The nanobody covered a surface of the target, a VRR-NUC domain-containing protein from unclassified Caudoviricetes, that combined a glycine- and proline-rich loop, a short helix bearing a phenylalanine, hydrophobic strand residues and one face of a longer, largely polar helix. All structures and binding effects described here were predicted by computation, not measured.

Target sequence: MTPEGKVKKFIDKYMAEHFPEAWKYNPPGGAFGKAGVPDKFFLYKGVLIAIEAKAEDGKPTKLQLRNLQQLKEQGAIAAIVKGENLERMDQIRKAVKELLVKRGVETW

Starting nanobody: QVQLVESGGGLVQAGGSLRLSCAASGLNFSKTVLGWFRQAPGKEREFVAAIIFGFIKIYADSVKGRFTISRDNSKNTQYLQMNSLKPEDTAVYYCAAEDFNDDDDDDDEDYWGQGTQVTVSS

In silico complex, binder last:
């Protein structure tokens, strides 16, 4: 398993624990992946969460950064996760909870 | 058995508009990334636009502001509205989709249409 693949599994485990009802969609590494479409999408109670996984020493491409920005402009929670970074995932979870509270969706 | 069928290509003068359509069968659009790529002769295929979950839209810089990707309420057809066309937009345009059938996500399948020619004359 590649270093980036380990980060993807870490993200999956975290999301399954904290958002078990989320719909998961993992674009494969085909043509859309080469175009910088993020590695993982989760849809939870109307919140779209887009995550680009990177190995600890990995750097996002310009295409990945641009696509993440376009996603943010459309209301998604879009983030890069480098390494098996629990604190980063906790930040993402907090952002999702805050958005759900702002929208009036209960979160327990 | 997935099928993607493009239509709407043709010859248009610079500054003009075209609307490409892609009808799909064998796919559930709610579970796919849909999009368009293009390839000019002698060049690599390049990304044009994607629509994710029917409302998230991503564009290449070269077309942002001029092209709009959308999905029909019928849920099995996507569109690319191309405005302010330039000779540089001349290419074969391909409808593309990526689908998965389970949560494990290690099956990489790209589906492609046959392509539709767009020619923009100066």
């Amino acid at each position: 398993m590649t270093p980036e693949g380990k980060v993807k599994k870490f993200i999956d485990k975290y999301m399954a624990e904290h958002f078990p009802e989320a719909w998961k969609y993992n674009p494969p590494g085909g043509a859309f992946g080469k175009a910088g479409v993020p590695d993982k999408f989760f849809l939870y109670k109307g919140v779209l969460i887009a995550i680009e996984a990177k190995a600890e020493d990995g750097k996002p491409t310009k295409l990945q950064l641009r696509n993440l920005q376009q996603l943010k402009e459309q209301g998604a929670i879009a983030a890069i996760v480098k390494g098996e970074n629990l604190e980063r995932m906790d930040q993402i979870r907090k952002a999702v909870k805050e958005l759900l509270v702002k929208r009036g969706v209960e979160t327990w | 058995q997935v099928q993607l069928v493009e239509s709407g290509g043709g010859l248009v003068q610079a500054g003009g508009s075209l609307r490409l359509s892609c009808a799909a069968s064998g796919l559930n659009f709610s579970k796919t990334v849909l999009g368009w790529f293009r390839q000019a002769p002698g060049k690599e295929r390049e990304f044009v636009a994607a629509i994710i979950f029917g409302f998230i839209k991503i564009y290449a810089d070269s077309v942002k502001g001029r092209f709009t990707i959308s999905r029909d309420n019928s849920k099995n057809t996507q569109y690319l509205q191309m405005n302010s066309l330039k000779p540089e937009d001349t290419a074969v345009y391909y409808c593309a989709a990526e689908d998965f059938n389970d949560d494990d996500d290690d099956d990489d399948e790209d589906y492609w249409g046959q392509g539709t020619q767009v020619t923009v004359s100066s």

Residues are numbered sequentially along each chain, not by an antibody scheme. Every substitution was made in the binder and compared with the working design, the best one up to that point.

## Round 1: Leu34Val

The Leu34Val variant's predicted affinity stayed about level with the starting design, which was retained. Both side chains at this CDR1 position only grazed target Phe32, so the smaller one probably had little to lose.

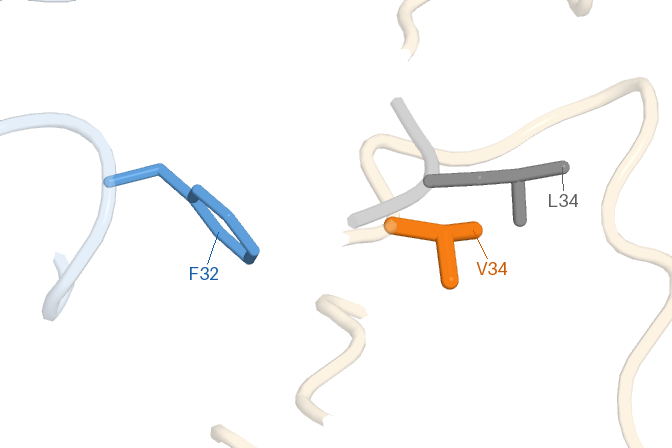
Leu34Val beside target Phe32, with the old side chain gray, the new one orange and target residues blue, as in all close-ups. The close-ups each come from a single predicted structure, whose polar contacts are dashed; the text goes by what most predictions agree on, which may be fewer bonds.

## Round 2: Asp105Ala

Asp105Ala was probably neutral for binding and was not kept. In CDR3, the aspartate had hydrogen-bonded to target Asn26, whereas alanine made no steady contact. The bond seemed dispensable, as polar contacts that compete with water often are.

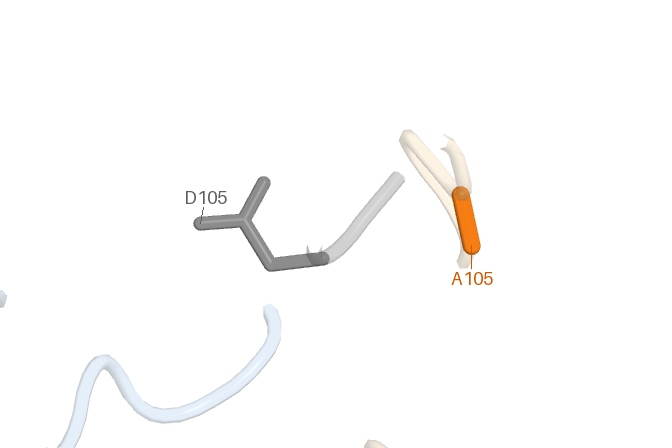
Asp105Ala, with the old binder laid onto the new pose and no target residue near enough to draw.

## Round 3: Val33Gln

Under Val33Gln, predicted binding was far worse. This CDR1 valine had lain against target Tyr25, Pro27 and Phe32, with a backbone hydrogen bond to Tyr25. The variant could not be placed reliably, but a polar amide plausibly suited these nonpolar rings poorly.

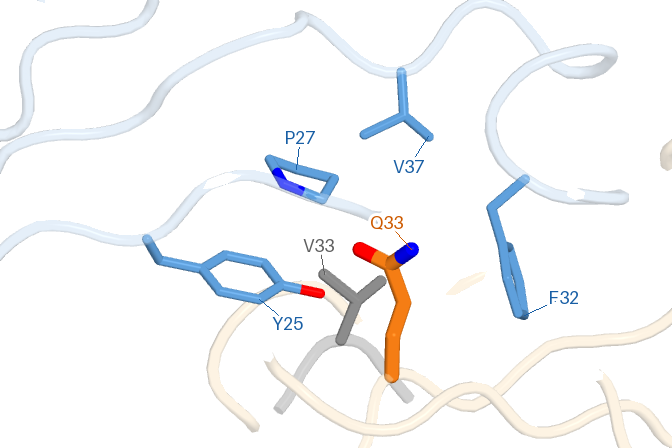
Val33Gln with target Tyr25, Pro27, Phe32 and Val37.

## Round 4: Leu34Lys

With Leu34Lys, the modelled complex seemed more loosely bound. Leucine had only brushed target Phe32, and the lysine variant's binding geometry was uncertain. Since valine was tolerated, the charge may have disturbed the nanobody's own core, toward which this position usually points.

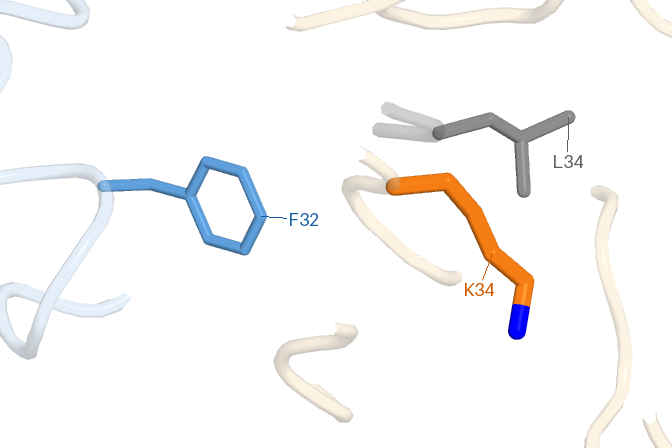
Leu34Lys near target Phe32.

## Round 5: Ile58Phe

Under Ile58Phe, predicted affinity went down. The CDR2 isoleucine had rested on Asn67 in the target's longer helix. No dependable pose emerged with phenylalanine, whose rigid ring may have been too bulky there.

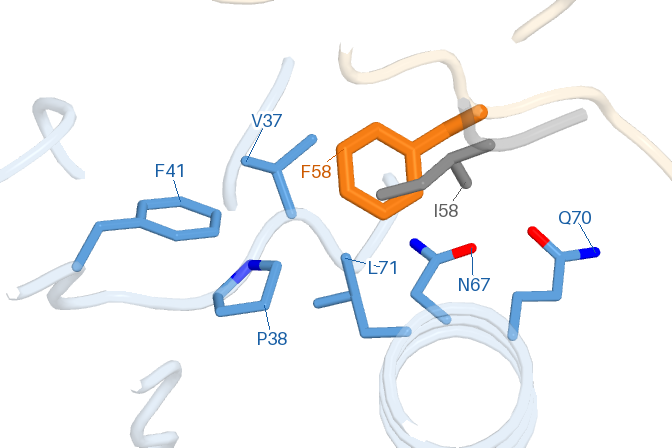
Ile58Phe among target Val37, Phe41, Asn67, Gln70 and Leu71.

## Round 6: Asp103Glu

The prediction placed Asp103Glu about level with the working design, and it was not adopted. Neither acid at this CDR3 position held a steady contact with the target, so the extra methylene probably mattered little.

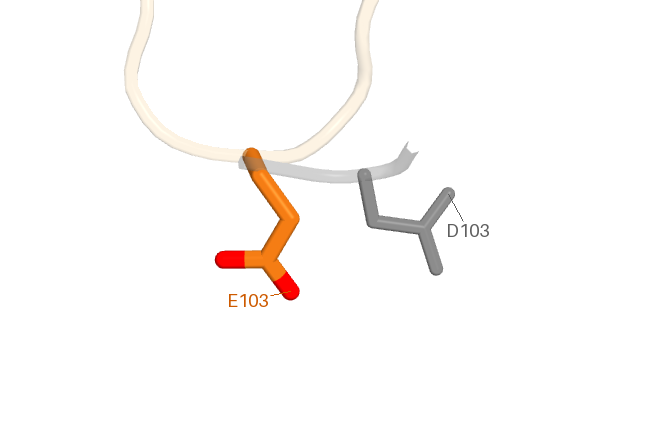
Asp103Glu, with the old binder superimposed on the new pose and no target residue within drawing range.

## Round 7: Ile58Leu

The Ile58Leu variant's predicted affinity rose, and it became the working design. Leucine lay against target Asn67 just as isoleucine had, so the contacts did not explain the gain. Moving the branch farther from the backbone may have improved the fit without adding phenylalanine's bulk.

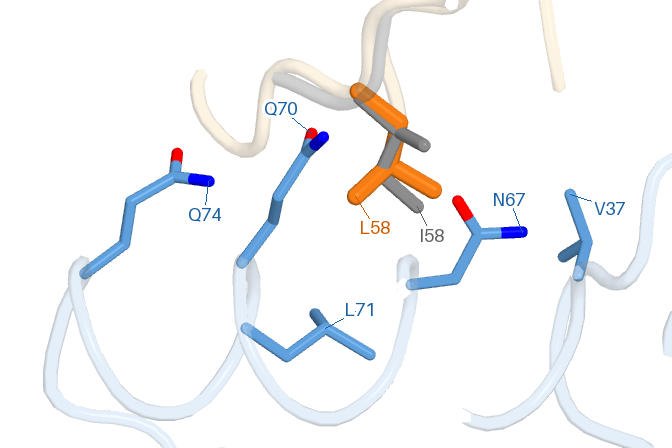
Ile58Leu with target Val37, Asn67, Gln70, Leu71 and Gln74.

## Round 8: Gly35Leu

Gly35Leu probably made a much worse binder. The glycine, at the end of CDR1, had just touched target Phe32, and the variant yielded no trustworthy pose. The absence of a side chain may have been what left room for the target's ring.

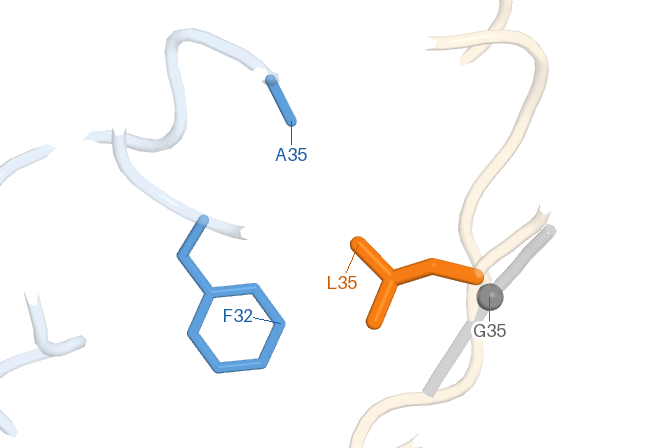
Gly35Leu beside target Phe32 and Ala35.

## Round 9: Asp108Ser

Under Asp108Ser, predicted binding was essentially unaffected, and the aspartate stayed. In the working design this CDR3 residue had only skimmed target Gly29 and Gly30. Serine met target Pro28 and hydrogen-bonded to the Gly30 backbone, while binder Phe53 lost target Trp23. The changes may have offset each other.

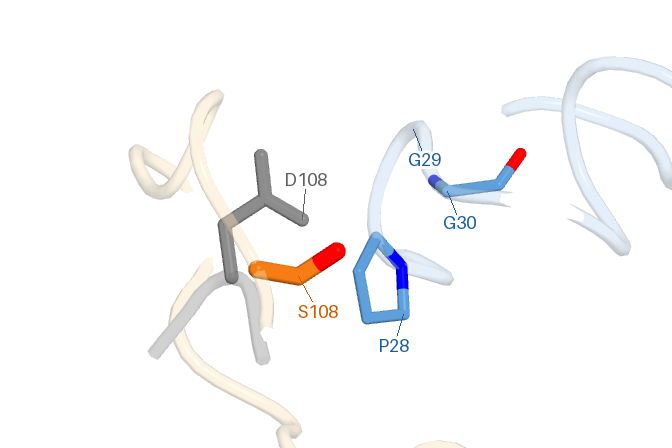
Asp108Ser along target Pro28, Gly29 and Gly30.

## Round 10: Gly35Ile

With Gly35Ile, the modelled complex seemed far more loosely bound. Glycine's light contact with target Phe32 gave way to an uncertain pose, as it had with leucine. The shared result suggested a lack of space, wherever the side chain branched.

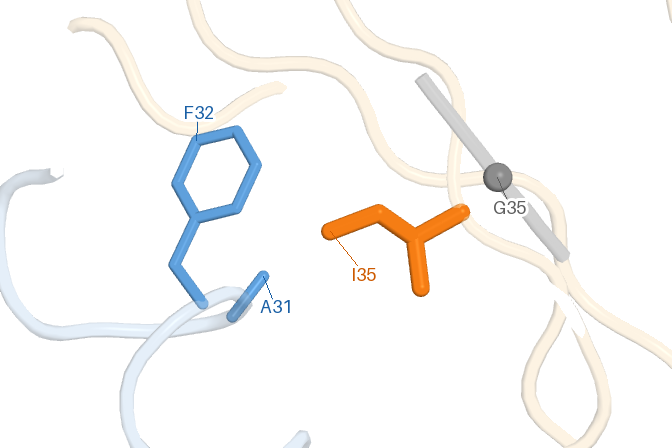
Gly35Ile beside target Ala31 and Phe32.

## Round 11: Ala50Leu

Under Ala50Leu, predicted affinity fell. Leucine in CDR2 preserved alanine's contact with target Phe32, but binder Phe47 and Ala96 lost theirs, and binder Leu58 replaced Ile56 against target Leu71. The larger side chain probably pushed the ring away from its other partners.

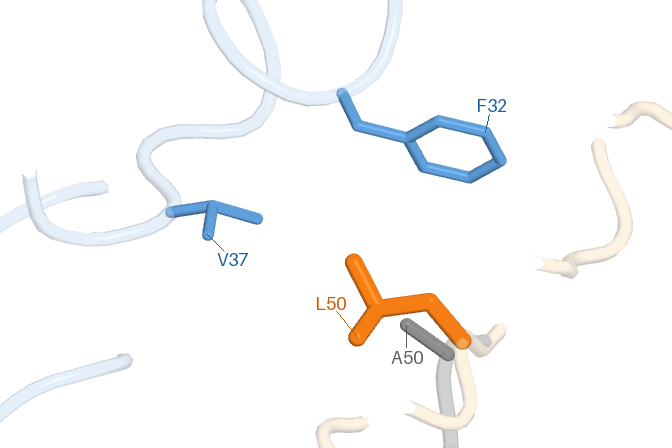
Ala50Leu with target Phe32 and Val37.

## Round 12: Thr32Met

Thr32Met came out roughly even with the working design in predicted binding and was set aside. The CDR1 threonine had grazed target Tyr25. Methionine found no steady partner, and binder Val33 stopped packing against Tyr25, apparently at little cost.

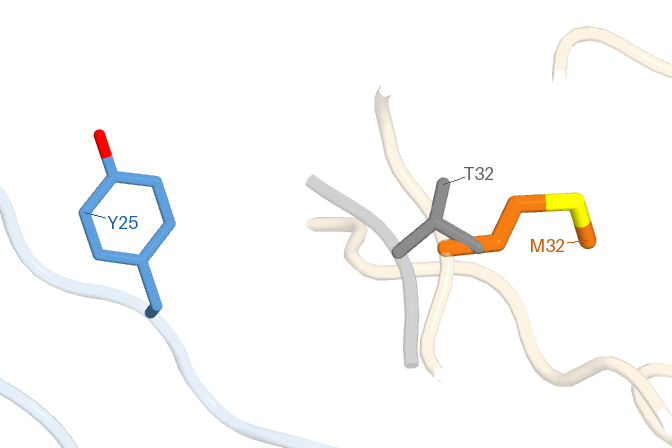
Thr32Met near target Tyr25.

## Round 13: Val33Ile

The Val33Ile variant's predicted affinity climbed above the working design, and the substitution was carried forward alongside Leu58. Valine had touched target Tyr25 and Phe32 and formed a backbone hydrogen bond to Tyr25; isoleucine kept only the Phe32 contact. Those losses did not explain the gain, but an extra nonpolar carbon may have fitted the ring more snugly.

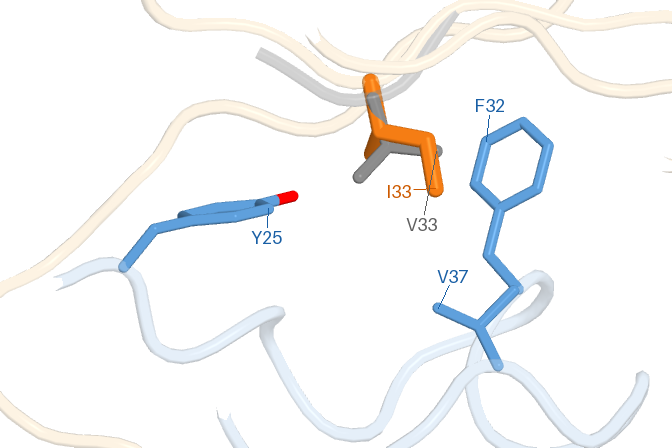
Val33Ile with target Tyr25, Phe32 and Val37.

## Round 14: Lys57Thr

Lys57Thr was probably a neutral change, and lysine remained. Both CDR2 residues hydrogen-bonded to target Gln74 through their backbone, which likely made the side chain secondary. Binder Ile56 lost its contact with target Leu71 without evident penalty.

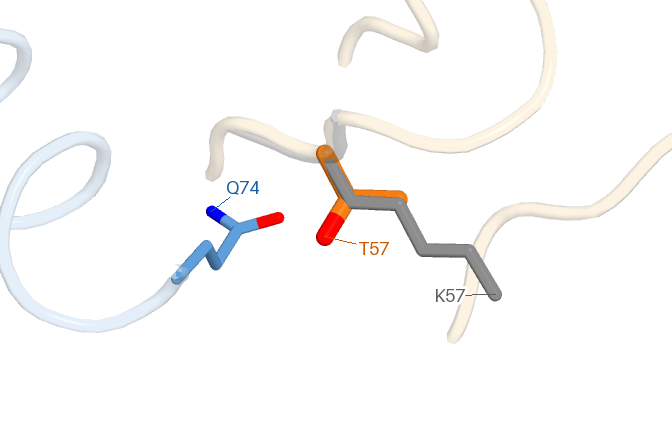
Lys57Thr beside target Gln74.

## Round 15: Ile56Thr

Under Ile56Thr, predicted binding was much worse. The CDR2 isoleucine had packed against target Leu48, Leu71 and Gln74, while threonine reached only the leucines. Elsewhere, binder Leu58 gained target Leu71 and binder Glu98 lost target Gly30. A smaller, hydroxyl-bearing side chain probably covered this hydrophobic patch poorly.

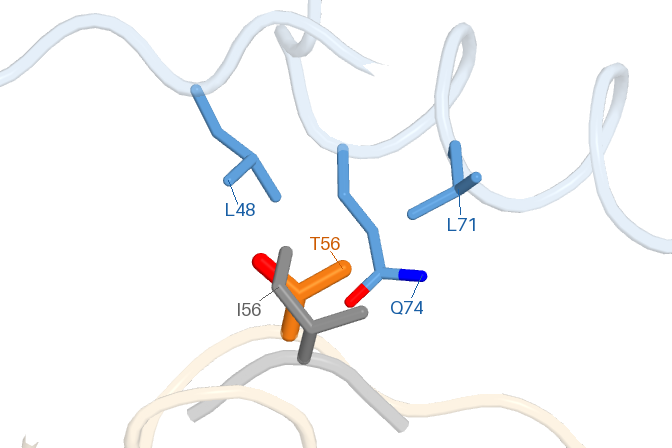
Ile56Thr against target Leu48, Leu71 and Gln74.

## Round 16: Glu98Phe

With Glu98Phe, the modelled complex seemed much looser. The CDR3 glutamate had lain along target Pro28, Gly30 and Phe32 and hydrogen-bonded to the backbone of Ala31 and Phe32. The variant's pose was unreliable, but phenylalanine could not have replaced a carboxylate as a partner for backbone amides, a likely cause of the loss.

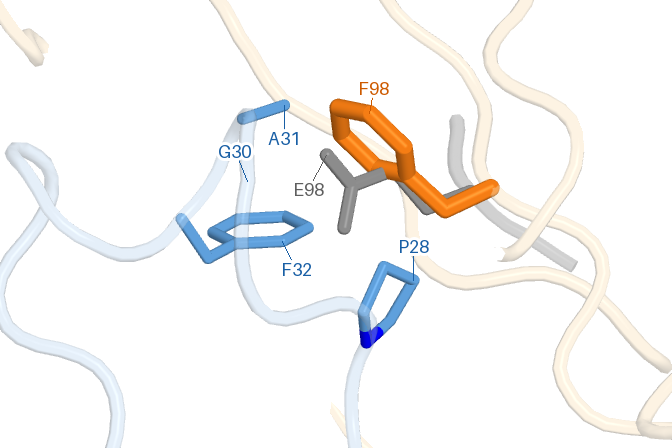
Glu98Phe with target Pro28, Gly30, Ala31 and Phe32.

## Round 17: Phe100Leu

Under Phe100Leu, predicted affinity held about steady, and the working design was unchanged. Leucine kept this CDR3 position against target Tyr25 and also reached Pro27, suggesting that nonpolar contact sufficed without an aromatic ring.

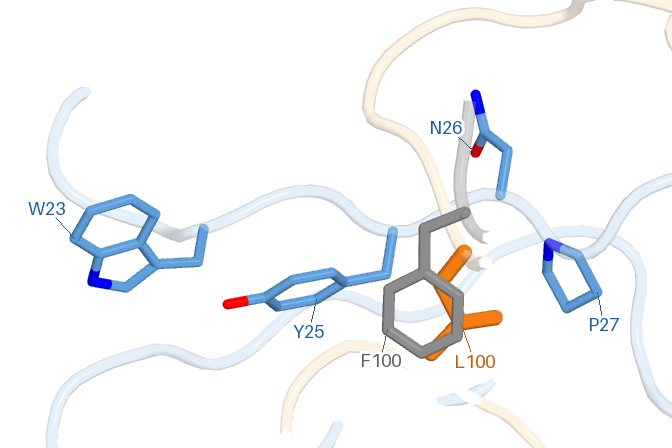
Phe100Leu near target Trp23, Tyr25, Asn26 and Pro27.

## Round 18: Ile33Trp

The prediction put Ile33Trp far below the working design. Where isoleucine had met only target Phe32, tryptophan also reached Tyr25, Pro27, Val37 and Phe41. Binder Leu58 gained target Gln70, and binder Asp61 formed a salt bridge with target Arg66. However, framework Phe37 and Phe47 both lost target Phe32, and Phe47 also lost Arg66. The indole probably unseated the target's ring, a cost the added contacts did not repay.

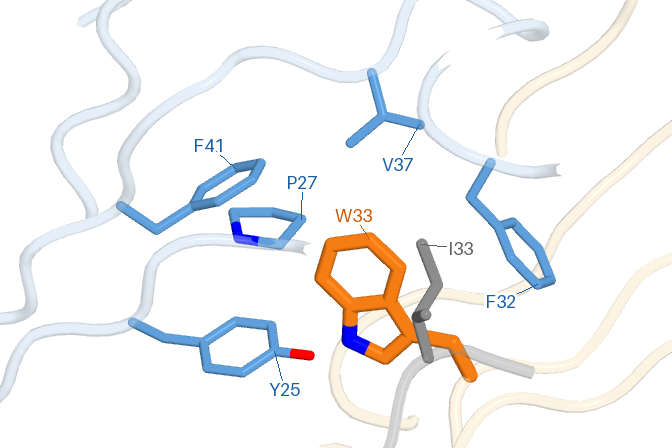
Ile33Trp among target Tyr25, Pro27, Phe32, Val37 and Phe41.

## Round 19: Ala97Val

The Ala97Val variant's predicted affinity sank below the working design. Both residues, at the base of CDR3, only brushed target Phe32, and binder Ile33 gained a contact with target Tyr25. The contacts left the decline unexplained, though valine may have crowded the loop's base.

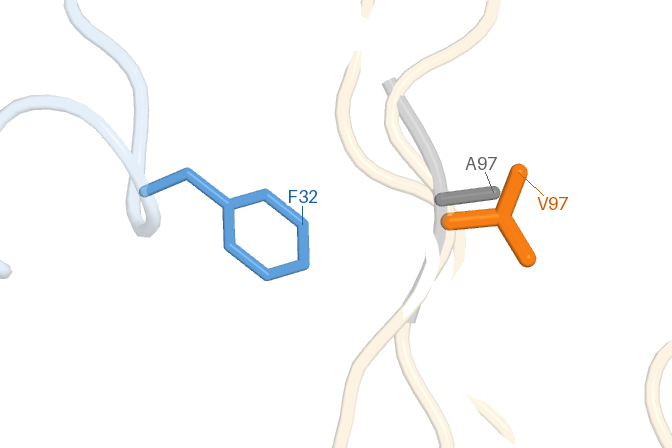
Ala97Val near target Phe32.

## What the predictions favored

The best design carried Val33Ile and Ile58Leu. Its predicted binding was far better than that of the starting nanobody, with moderate confidence in the modelled interface.

Final nanobody: QVQLVESGGGLVQAGGSLRLSCAASGLNFSKTILGWFRQAPGKEREFVAAIIFGFIKLYADSVKGRFTISRDNSKNTQYLQMNSLKPEDTAVYYCAAEDFNDDDDDDDEDYWGQGTQVTVSS

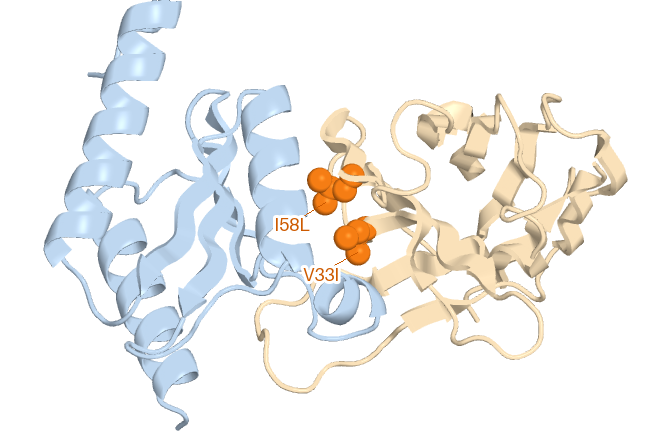
The final complex, with the target pale blue, the binder pale orange and the side chains changed from the start as orange spheres.

The predictions favored a close-fitting pocket for target Phe32, lined by binder Ile33, Phe37, Phe47, Ala50, Ala96 and Glu98. Binder position 33 did best with a medium aliphatic side chain, while Gly35, Ala50 and nearby Ala97 were better left small. Glutamate at 98 supplied hydrogen bonds to the target's backbone.

Along the target's strands and longer helix, the models preferred hydrophobic isoleucine at binder position 56 and leucine at 58, supported by Phe53 and by backbone hydrogen bonds from positions 57 and 59. Either phenylalanine or leucine served at 100, and the substitutions tried at binder positions 32, 57, 103, 105 and 108 made little difference.

The changes to avoid, on these predictions, were polar side chains at binder positions 33 and 56, lysine at 34, aromatic rings at 33, 58 and 98, and added bulk that crowded target Phe32.